Shaping a Minibinder Against a Clan AA Aspartic Protease

The target is a clan AA aspartic protease from an unclassified Bacteroidota organism, or possibly one domain of it: MKLKSYKIPLEIIEMDGDGYHLLVKCKINKLKNCNLVIDTGASKTVFDKSAIFDFVEIIENDQELHSAGINADFMESYFCNIKNLTIVDFKINNFQSVLIDLTNINELYLKTINKKLTGLIGGDFLMEYNAVIDYKKKILKLSY

The starting design is a helical minibinder of 72 residues: QITREEFLAAARKAFEDAGGSKNPEEVKKFLEMFESVAKKSGDPDNPDELSPEVLSALRFMLRLALVLFRRQ

Structure prediction before any mutation:
């Protein structure tokens, strides 16, 4: 079977004292011009509650959480469904994620590289979509 | 697999290793930045553990906080 691949522009920003940060632009439902950082050191993807709470469906039904493999009995965080996650030309319907209040992280990120951060992409996403990070061409290749 | 207290201890050590103050009040101010994110999972078998999602955010936040500290 052939996978369809997408080449997504990476913005590579040197942060003095912390190496290179890899950003992609995305749209989350109606919310445009969001930045996601690629963090290969993170096992899980998270989205900023403060940035997207009003734009996504919040999942509170225990049966829906259980169907998604989430044990609601342990959760102090919100779980959401993003109907349309668009990363340039790469589109995911019904992307489920955990919301964490990243206000403090956003304040630090704004001070260091003058960017507003909406989420962190971790290894779960990168493995799911067969990611290739090409520093030379400054692209993130995703396929599925 | 890491508790809230284990994360805070590691963050304290990272702060000190980066040339930060060992003064308890300065250390406390540094660690307070993480409190709103460092929420326990509530797992009855491991009640003090941080979820992988929370830990992902905290590790990223710690890296940024140390950058800002070095720029002082």
């Amino acid at each position: 079977m052939k996978l369809k691949s997408y080449k997504i522009p990476l913005e590579i920003i040197e942060m003095d004292g912390d190496g290179y940060h890899l950003l992609v632009k995305c749209k989350i439902n109606k919310l445009k011009n969001c930045n996601l950082v690629i963090d290969t050191g993170a096992s899980k993807t998270v989205f900023d509650k403060s940035a997207i709470f009003d734009f996504v469906e919040i999942i509170e039904n225990d049966q829906e959480l259980h169907s998604a493999g989430i044990n609601a009995d342990f959760m102090e965080s919100y779980f959401c469904n993003i109907k349309n996650l668009t990363i340039v030309d790469f589109k995911i319907n019904n992307f489920q994620s955990v919301l964490i209040d990243l206000t403090n992280i956003n304040e630090l990120y704004l001070k260091t590289i003058n960017k507003k951060l909406t989420g962190l992409i971790g290894g779960d996403f990168l493995m799911e979509y067969n990611a290739v990070i090409d520093y030379k061409k400054k692209i993130l290749k995703l396929s599925y | 697999q890491i508790t809230r207290e284990e994360f805070l201890a590691a963050a304290r050590k990272a702060f000190e290793d980066a040339g930060g103050s060992k003064n308890p009040e300065e250390v406390k101010k540094f660690l307070e930045m993480f409190e709103s994110v460092a929420k326990k999972s509530g797992d009855p078998d491991n009640p003090d553990e941080l979820s992988p999602e929370v830990l992902s955010a905290l590790r990223f936040m710690l890296r940024l906080a140390l950058v800002l500290f070095r720029r002082q």

The binder's third helix lies along a largely nonpolar site. Binder F60 sits among target H21, V37, I105, Y109, L117 and L120, while binder L64 meets target M15, L108 and Y109. Nearby, binder R63 forms salt bridges with target D18 and D39, and the second helix reaches target N104. All structures and binding effects described here come from computation, not experiment. Each candidate makes one or two swaps in the binder and is compared with the running best, initially the starting design.

The first candidate combines E53L and L68Q, and predicted affinity is lower. At the start of the third helix, L53 gains target M75 but gives up the glutamate's contact with target K44. Near the other end, Q68 keeps target K111 but loses L108 and T112. Either the lost charge or the lost nonpolar cover could be responsible.

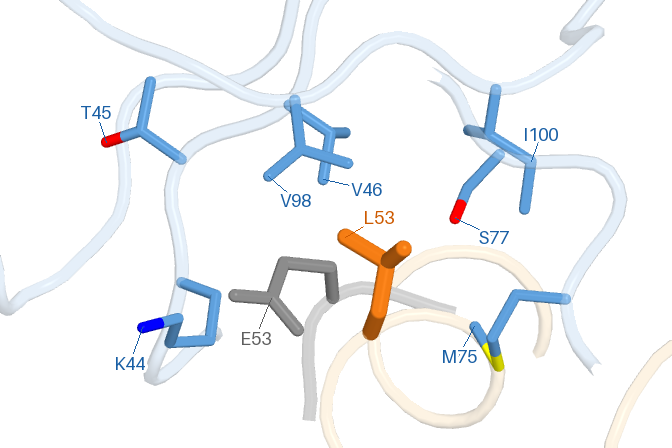
E53L near target K44, V46, M75 and V98, with the old side chain gray, the new one orange and target residues blue. The close-ups each come from a single predicted structure, whose polar contacts are dashed; the description keeps to bonds found in a majority of the models.

With F34M, in the second helix, the modelled interface improves. Neither side chain touches the target consistently, but neighboring binder M33 now rests against target N104 and L108. The effect is probably indirect, perhaps a change in how the helix settles. F34M enters the running best.

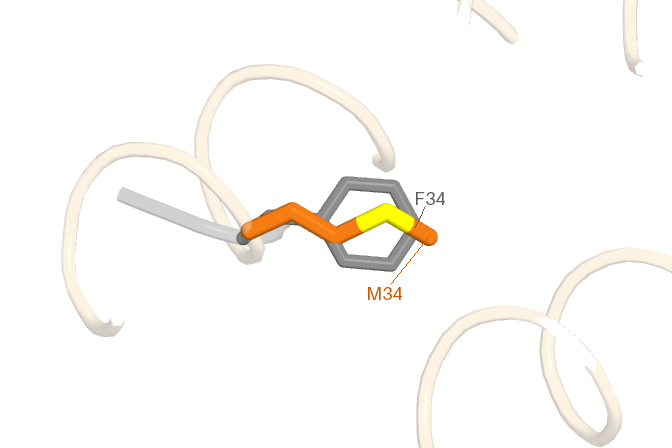
F34M, with no target residue close enough to be drawn.

The pair G42D and R71V underperforms in silico. In a binder loop, D42 leans on target F74, which glycine only grazed. At the binder's tail, V71 loses arginine's faint contacts with target D16, K111 and T112. An acid is a poor partner for an aromatic face, although either swap may carry the cost.

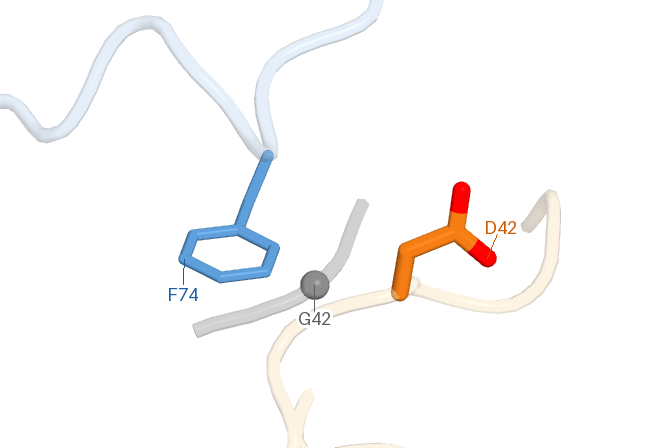
G42D beside target F74, with the old binder laid onto the new pose.

Swapping K29F and L64Y together lowers predicted affinity. F29 removes a like charge near target K111 and touches L108. Y64 trades target L108 for H21 and I105 and hydrogen-bonds to T112, while binder R63 loses its salt bridge to target D18. The larger ring may disturb its neighbors despite the new contacts.

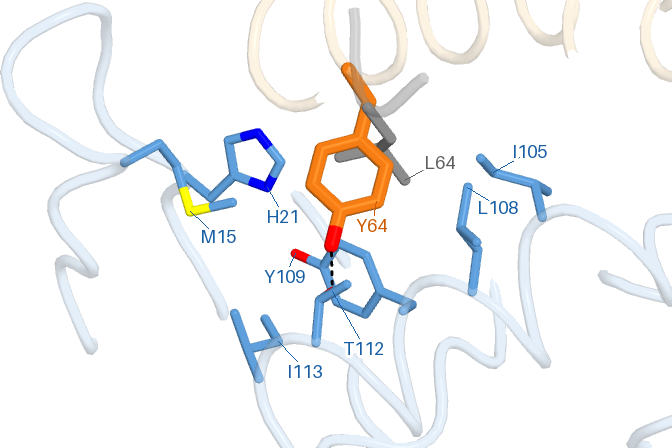
L64Y among target M15, H21, I105, L108, Y109 and T112.

Under P44N and E53K, the modelled interface deteriorates. The binder's loop proline lay against target F74, and asparagine lets that contact go. K53 keeps the same neighbors as glutamate but puts a positive charge beside target K44. Both changes are plausible liabilities.

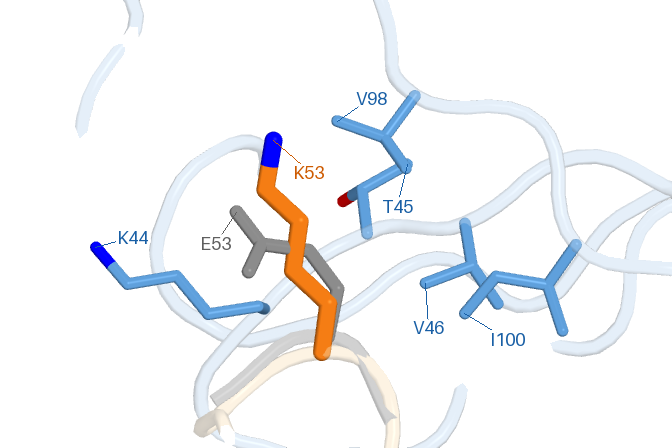
E53K near target K44, V46 and V98.

The single swap S56T, in the third helix, raises predicted affinity. Threonine retains serine's contact with target A42 and its hydrogen bond to the K44 backbone, and now also reaches V46 and L120. Its extra methyl group appears to fill nonpolar space without sacrificing the hydroxyl. S56T is carried forward.

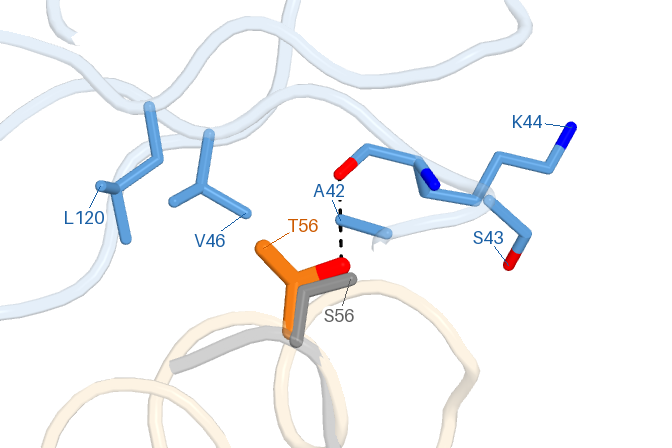
S56T among target A42, K44, V46 and L120.

Combining S41N with V67A leaves predicted affinity about the same. At the end of the second helix, where serine had no lasting contact, N41 touches target E76 and hydrogen-bonds to the S77 backbone. The smaller A67 keeps target G17 but loses M15, D18 and T112. Gain and loss may cancel, and neither swap is retained.

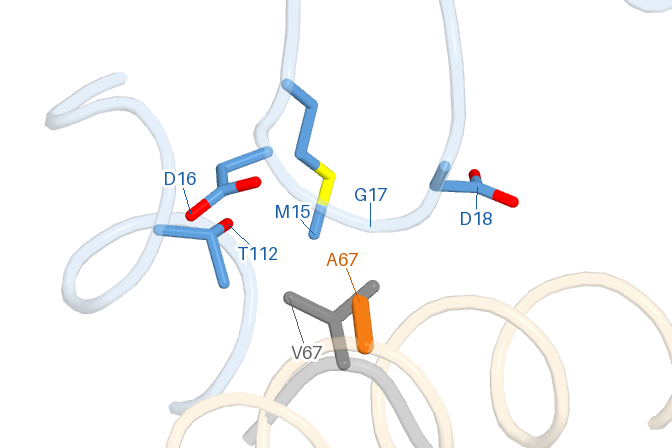
V67A near target M15, G17, D18 and T112.

The candidate carrying F60Y and V67T underperforms in silico. Y60 hydrogen-bonds to target H21 but loses I105, and T67 hydrogen-bonds to target D18 but loses G17 and T112. Binder R59 replaces R63 as the salt-bridge partner of target D39. The new hydroxyls may not repay the cost of leaving water for these partly nonpolar surroundings.

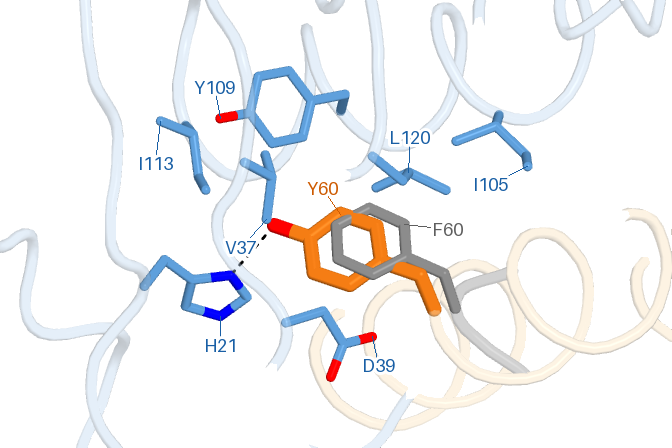
F60Y among target H21, V37, D39, I105, Y109 and L120.

With K39D, the modelled interface is essentially unchanged. This second-helix lysine forms a salt bridge with target D73, whereas aspartate makes no lasting contact. That bridge seems to contribute little, and the running best stands.

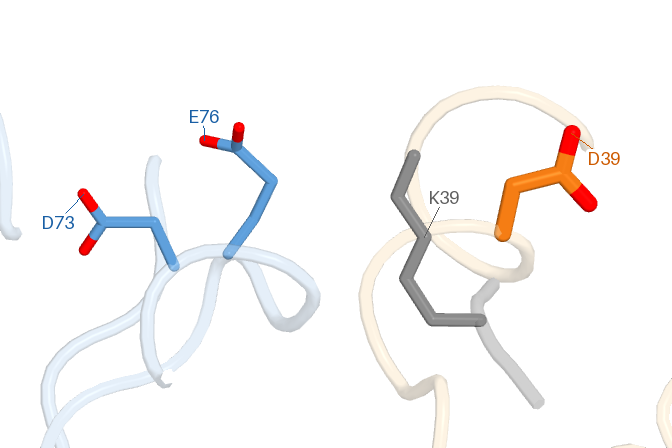
K39D near target D73 and E76.

Predicted affinity is lower with S36D and G42R. Position 36, in the second helix, has no persistent target contact before or after, and R42 loses glycine's slight touch on target F74. Farther away, binder R71 loses a hydrogen bond to the target T112 backbone. The contacts at the swapped positions do not explain the result.

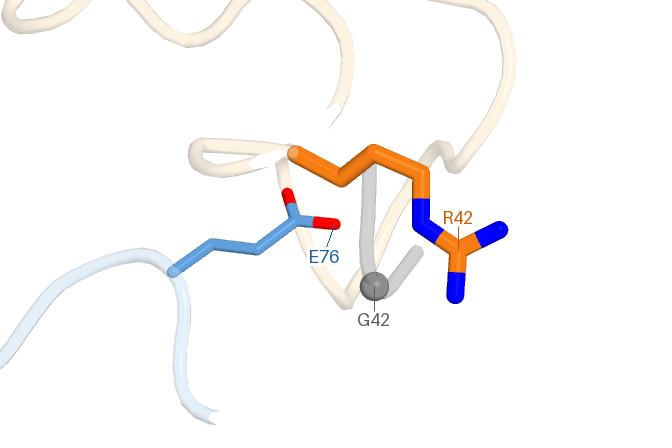
G42R near target E76, with the old binder laid onto the new pose.

With S36A and R71H, the modelled interface deteriorates. A36 stays clear of the target. In the running best, R71 hydrogen-bonds to the backbone of target K111 and T112, while H71 only touches D16. Arginine's reach may matter, though S36A could also contribute.

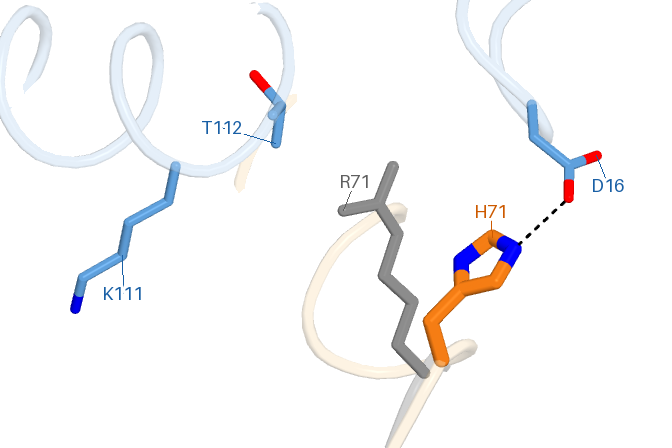
R71H near target D16, K111 and T112.

For P52L with L64D, predicted affinity is far lower. No reliable bound arrangement emerges, so new contacts cannot be described. Binder P52 had rested on target K44, and L64 among target M15, L108 and Y109. Burying a carboxylate in that greasy patch is a likely problem, but the proline swap cannot be excluded.

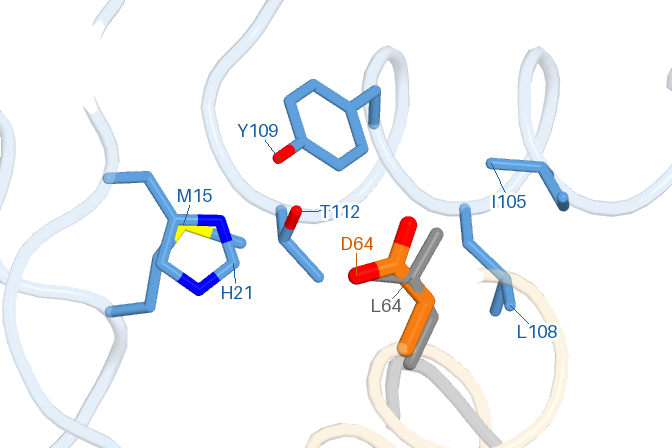
L64D among target M15, L108 and Y109.

R63L alone underperforms in silico. Leucine loses the salt bridges to target D18 and D39 and finds no steady replacement. Binder V67 and R71 also lose their hold on target T112. This isolated swap suggests that the acidic patch calls for a long, positive side chain.

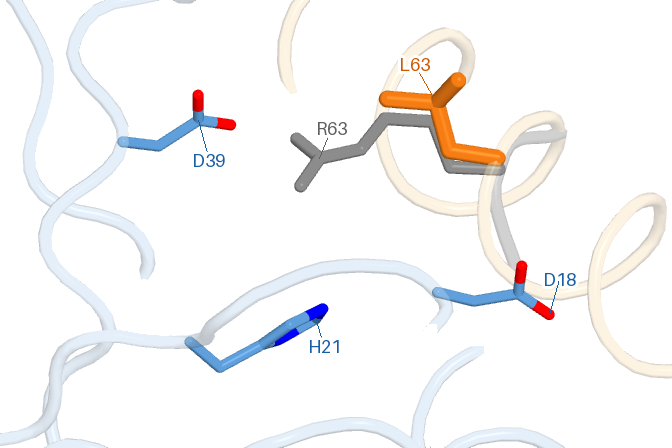
R63L near target D18, H21 and D39.

A57V performs about as well in silico as the running best. In the third helix, alanine only brushes target L102, I105 and L120, whereas valine sits against I100, L102 and I105. Binder V54 loses target I100, however, so contact may simply be redistributed. The swap is not kept.

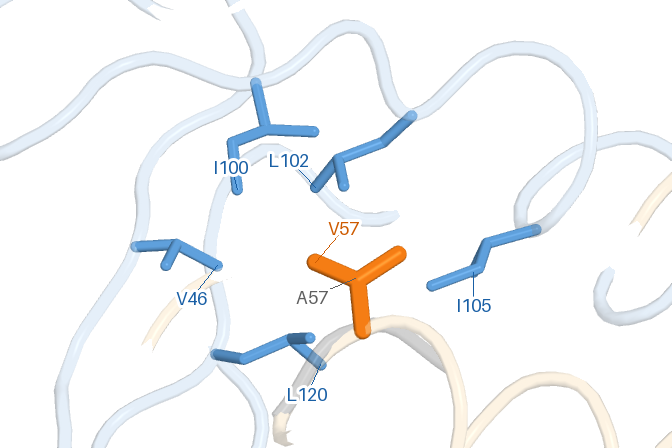
A57V among target V46, I100, L102, I105 and L120.

K39T leaves predicted affinity largely unchanged and is also set aside. Threonine exchanges the salt bridge with target D73 for contact with E76. Like the aspartate result, this suggests a tolerant position at the rim.

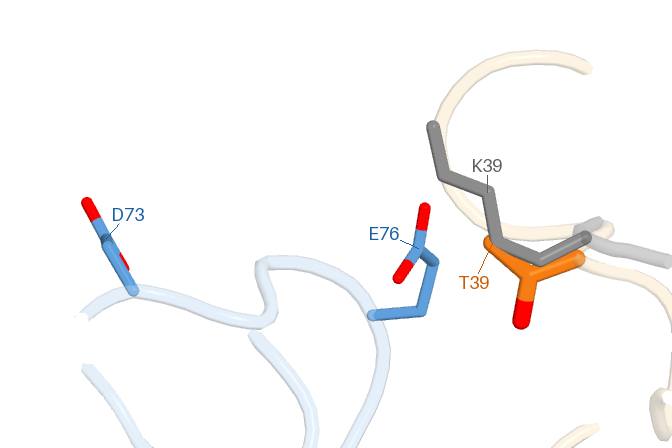
K39T near target D73 and E76.

With E53K and L64K, the modelled interface deteriorates severely, and the binder finds no dependable placement. If the helix stayed put, one lysine would face target K44 and the other would enter the nonpolar patch at target M15, L108 and Y109. Both candidates with a charge at binder position 64 fare far worse, which implicates that position without isolating it.

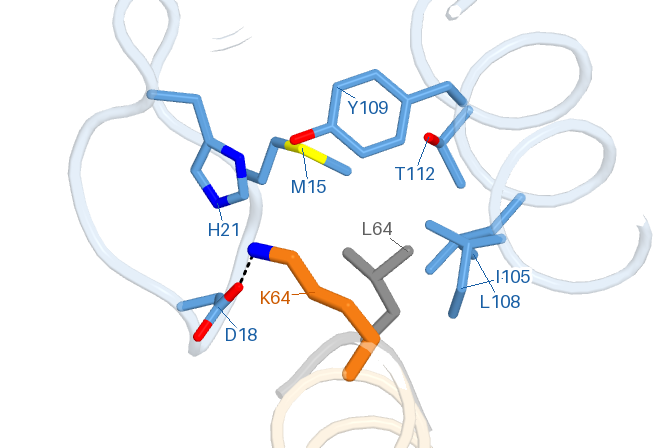
L64K among target M15, L108 and Y109.

Together, S41N and A57V outperform the running best in silico. N41 hydrogen-bonds to the target S77 backbone and touches I100, while V57 meets target V46, I100, L102 and I105. Binder K40 adds a backbone-to-backbone hydrogen bond with target E76. A57V alone made little difference, and S41N was never tried alone, so the gain belongs to the pair. Both are carried forward.

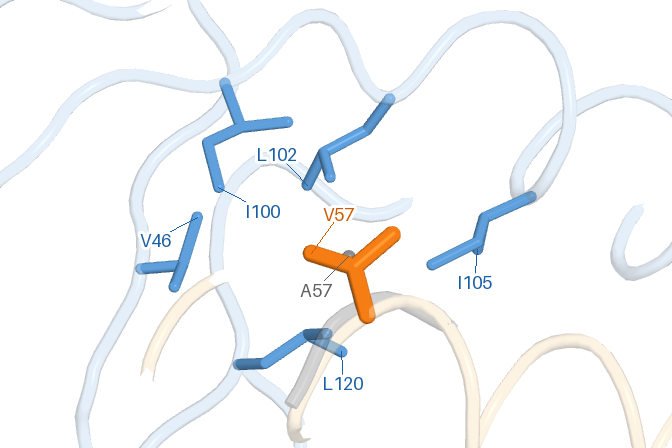
A57V among target V46, I100, L102 and I105.

After N41Y, predicted affinity is about the same. Tyrosine lies against target E76, S77 and I100 and hydrogen-bonds to the D101 backbone, but the hydrogen bonds to target S77 and E76 disappear. The exchange appears even, and asparagine stays.

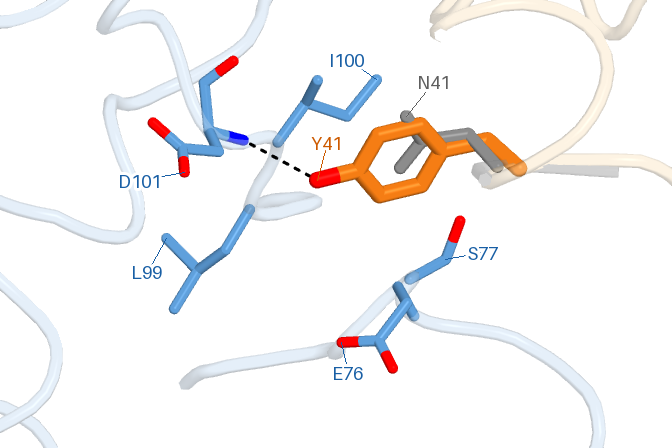
N41Y near target E76, S77, I100 and D101.

The best design overall carries F34M, S41N, S56T and A57V. It far outperforms the starting design in silico, and its interface is predicted with confidence: QITREEFLAAARKAFEDAGGSKNPEEVKKFLEMMESVAKKNGDPDNPDELSPEVLTVLRFMLRLALVLFRRQ

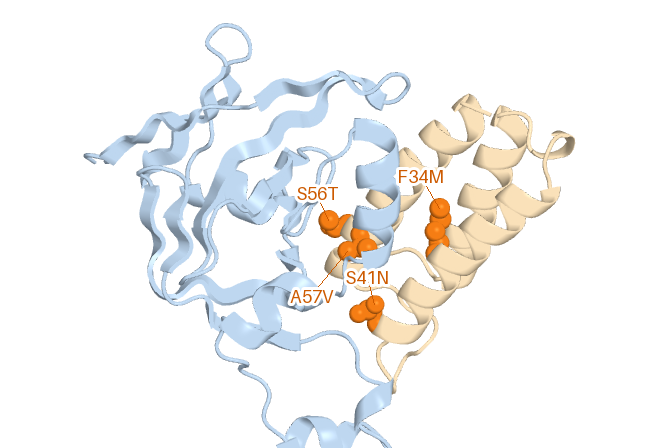
The final complex, with the target pale blue, the binder pale orange and side chains that differ from the start as orange spheres.

The predictions favor a nonpolar core on the binder's third helix: phenylalanine at 60 facing target V37, I105 and L120, and leucine at 64 facing target M15, L108 and Y109, supported by V67 and L68. The evidence for these residues comes from paired swaps. Single swaps support threonine at 56, which joins a backbone hydrogen bond to nonpolar contact, arginine at 63 against target D18 and D39, and methionine at 34, away from the interface.

The models also favor valine at binder position 57 together with a residue at 41 that can hydrogen-bond to the target backbone, whether asparagine or tyrosine. Binder position 39 is tolerant, while E53 and R71 seem worth keeping. The predictions argue against removing the positive charge at 63 and, less directly, against a hydroxyl on the ring at 60, extra bulk at 64 and, above all, a charge at 64.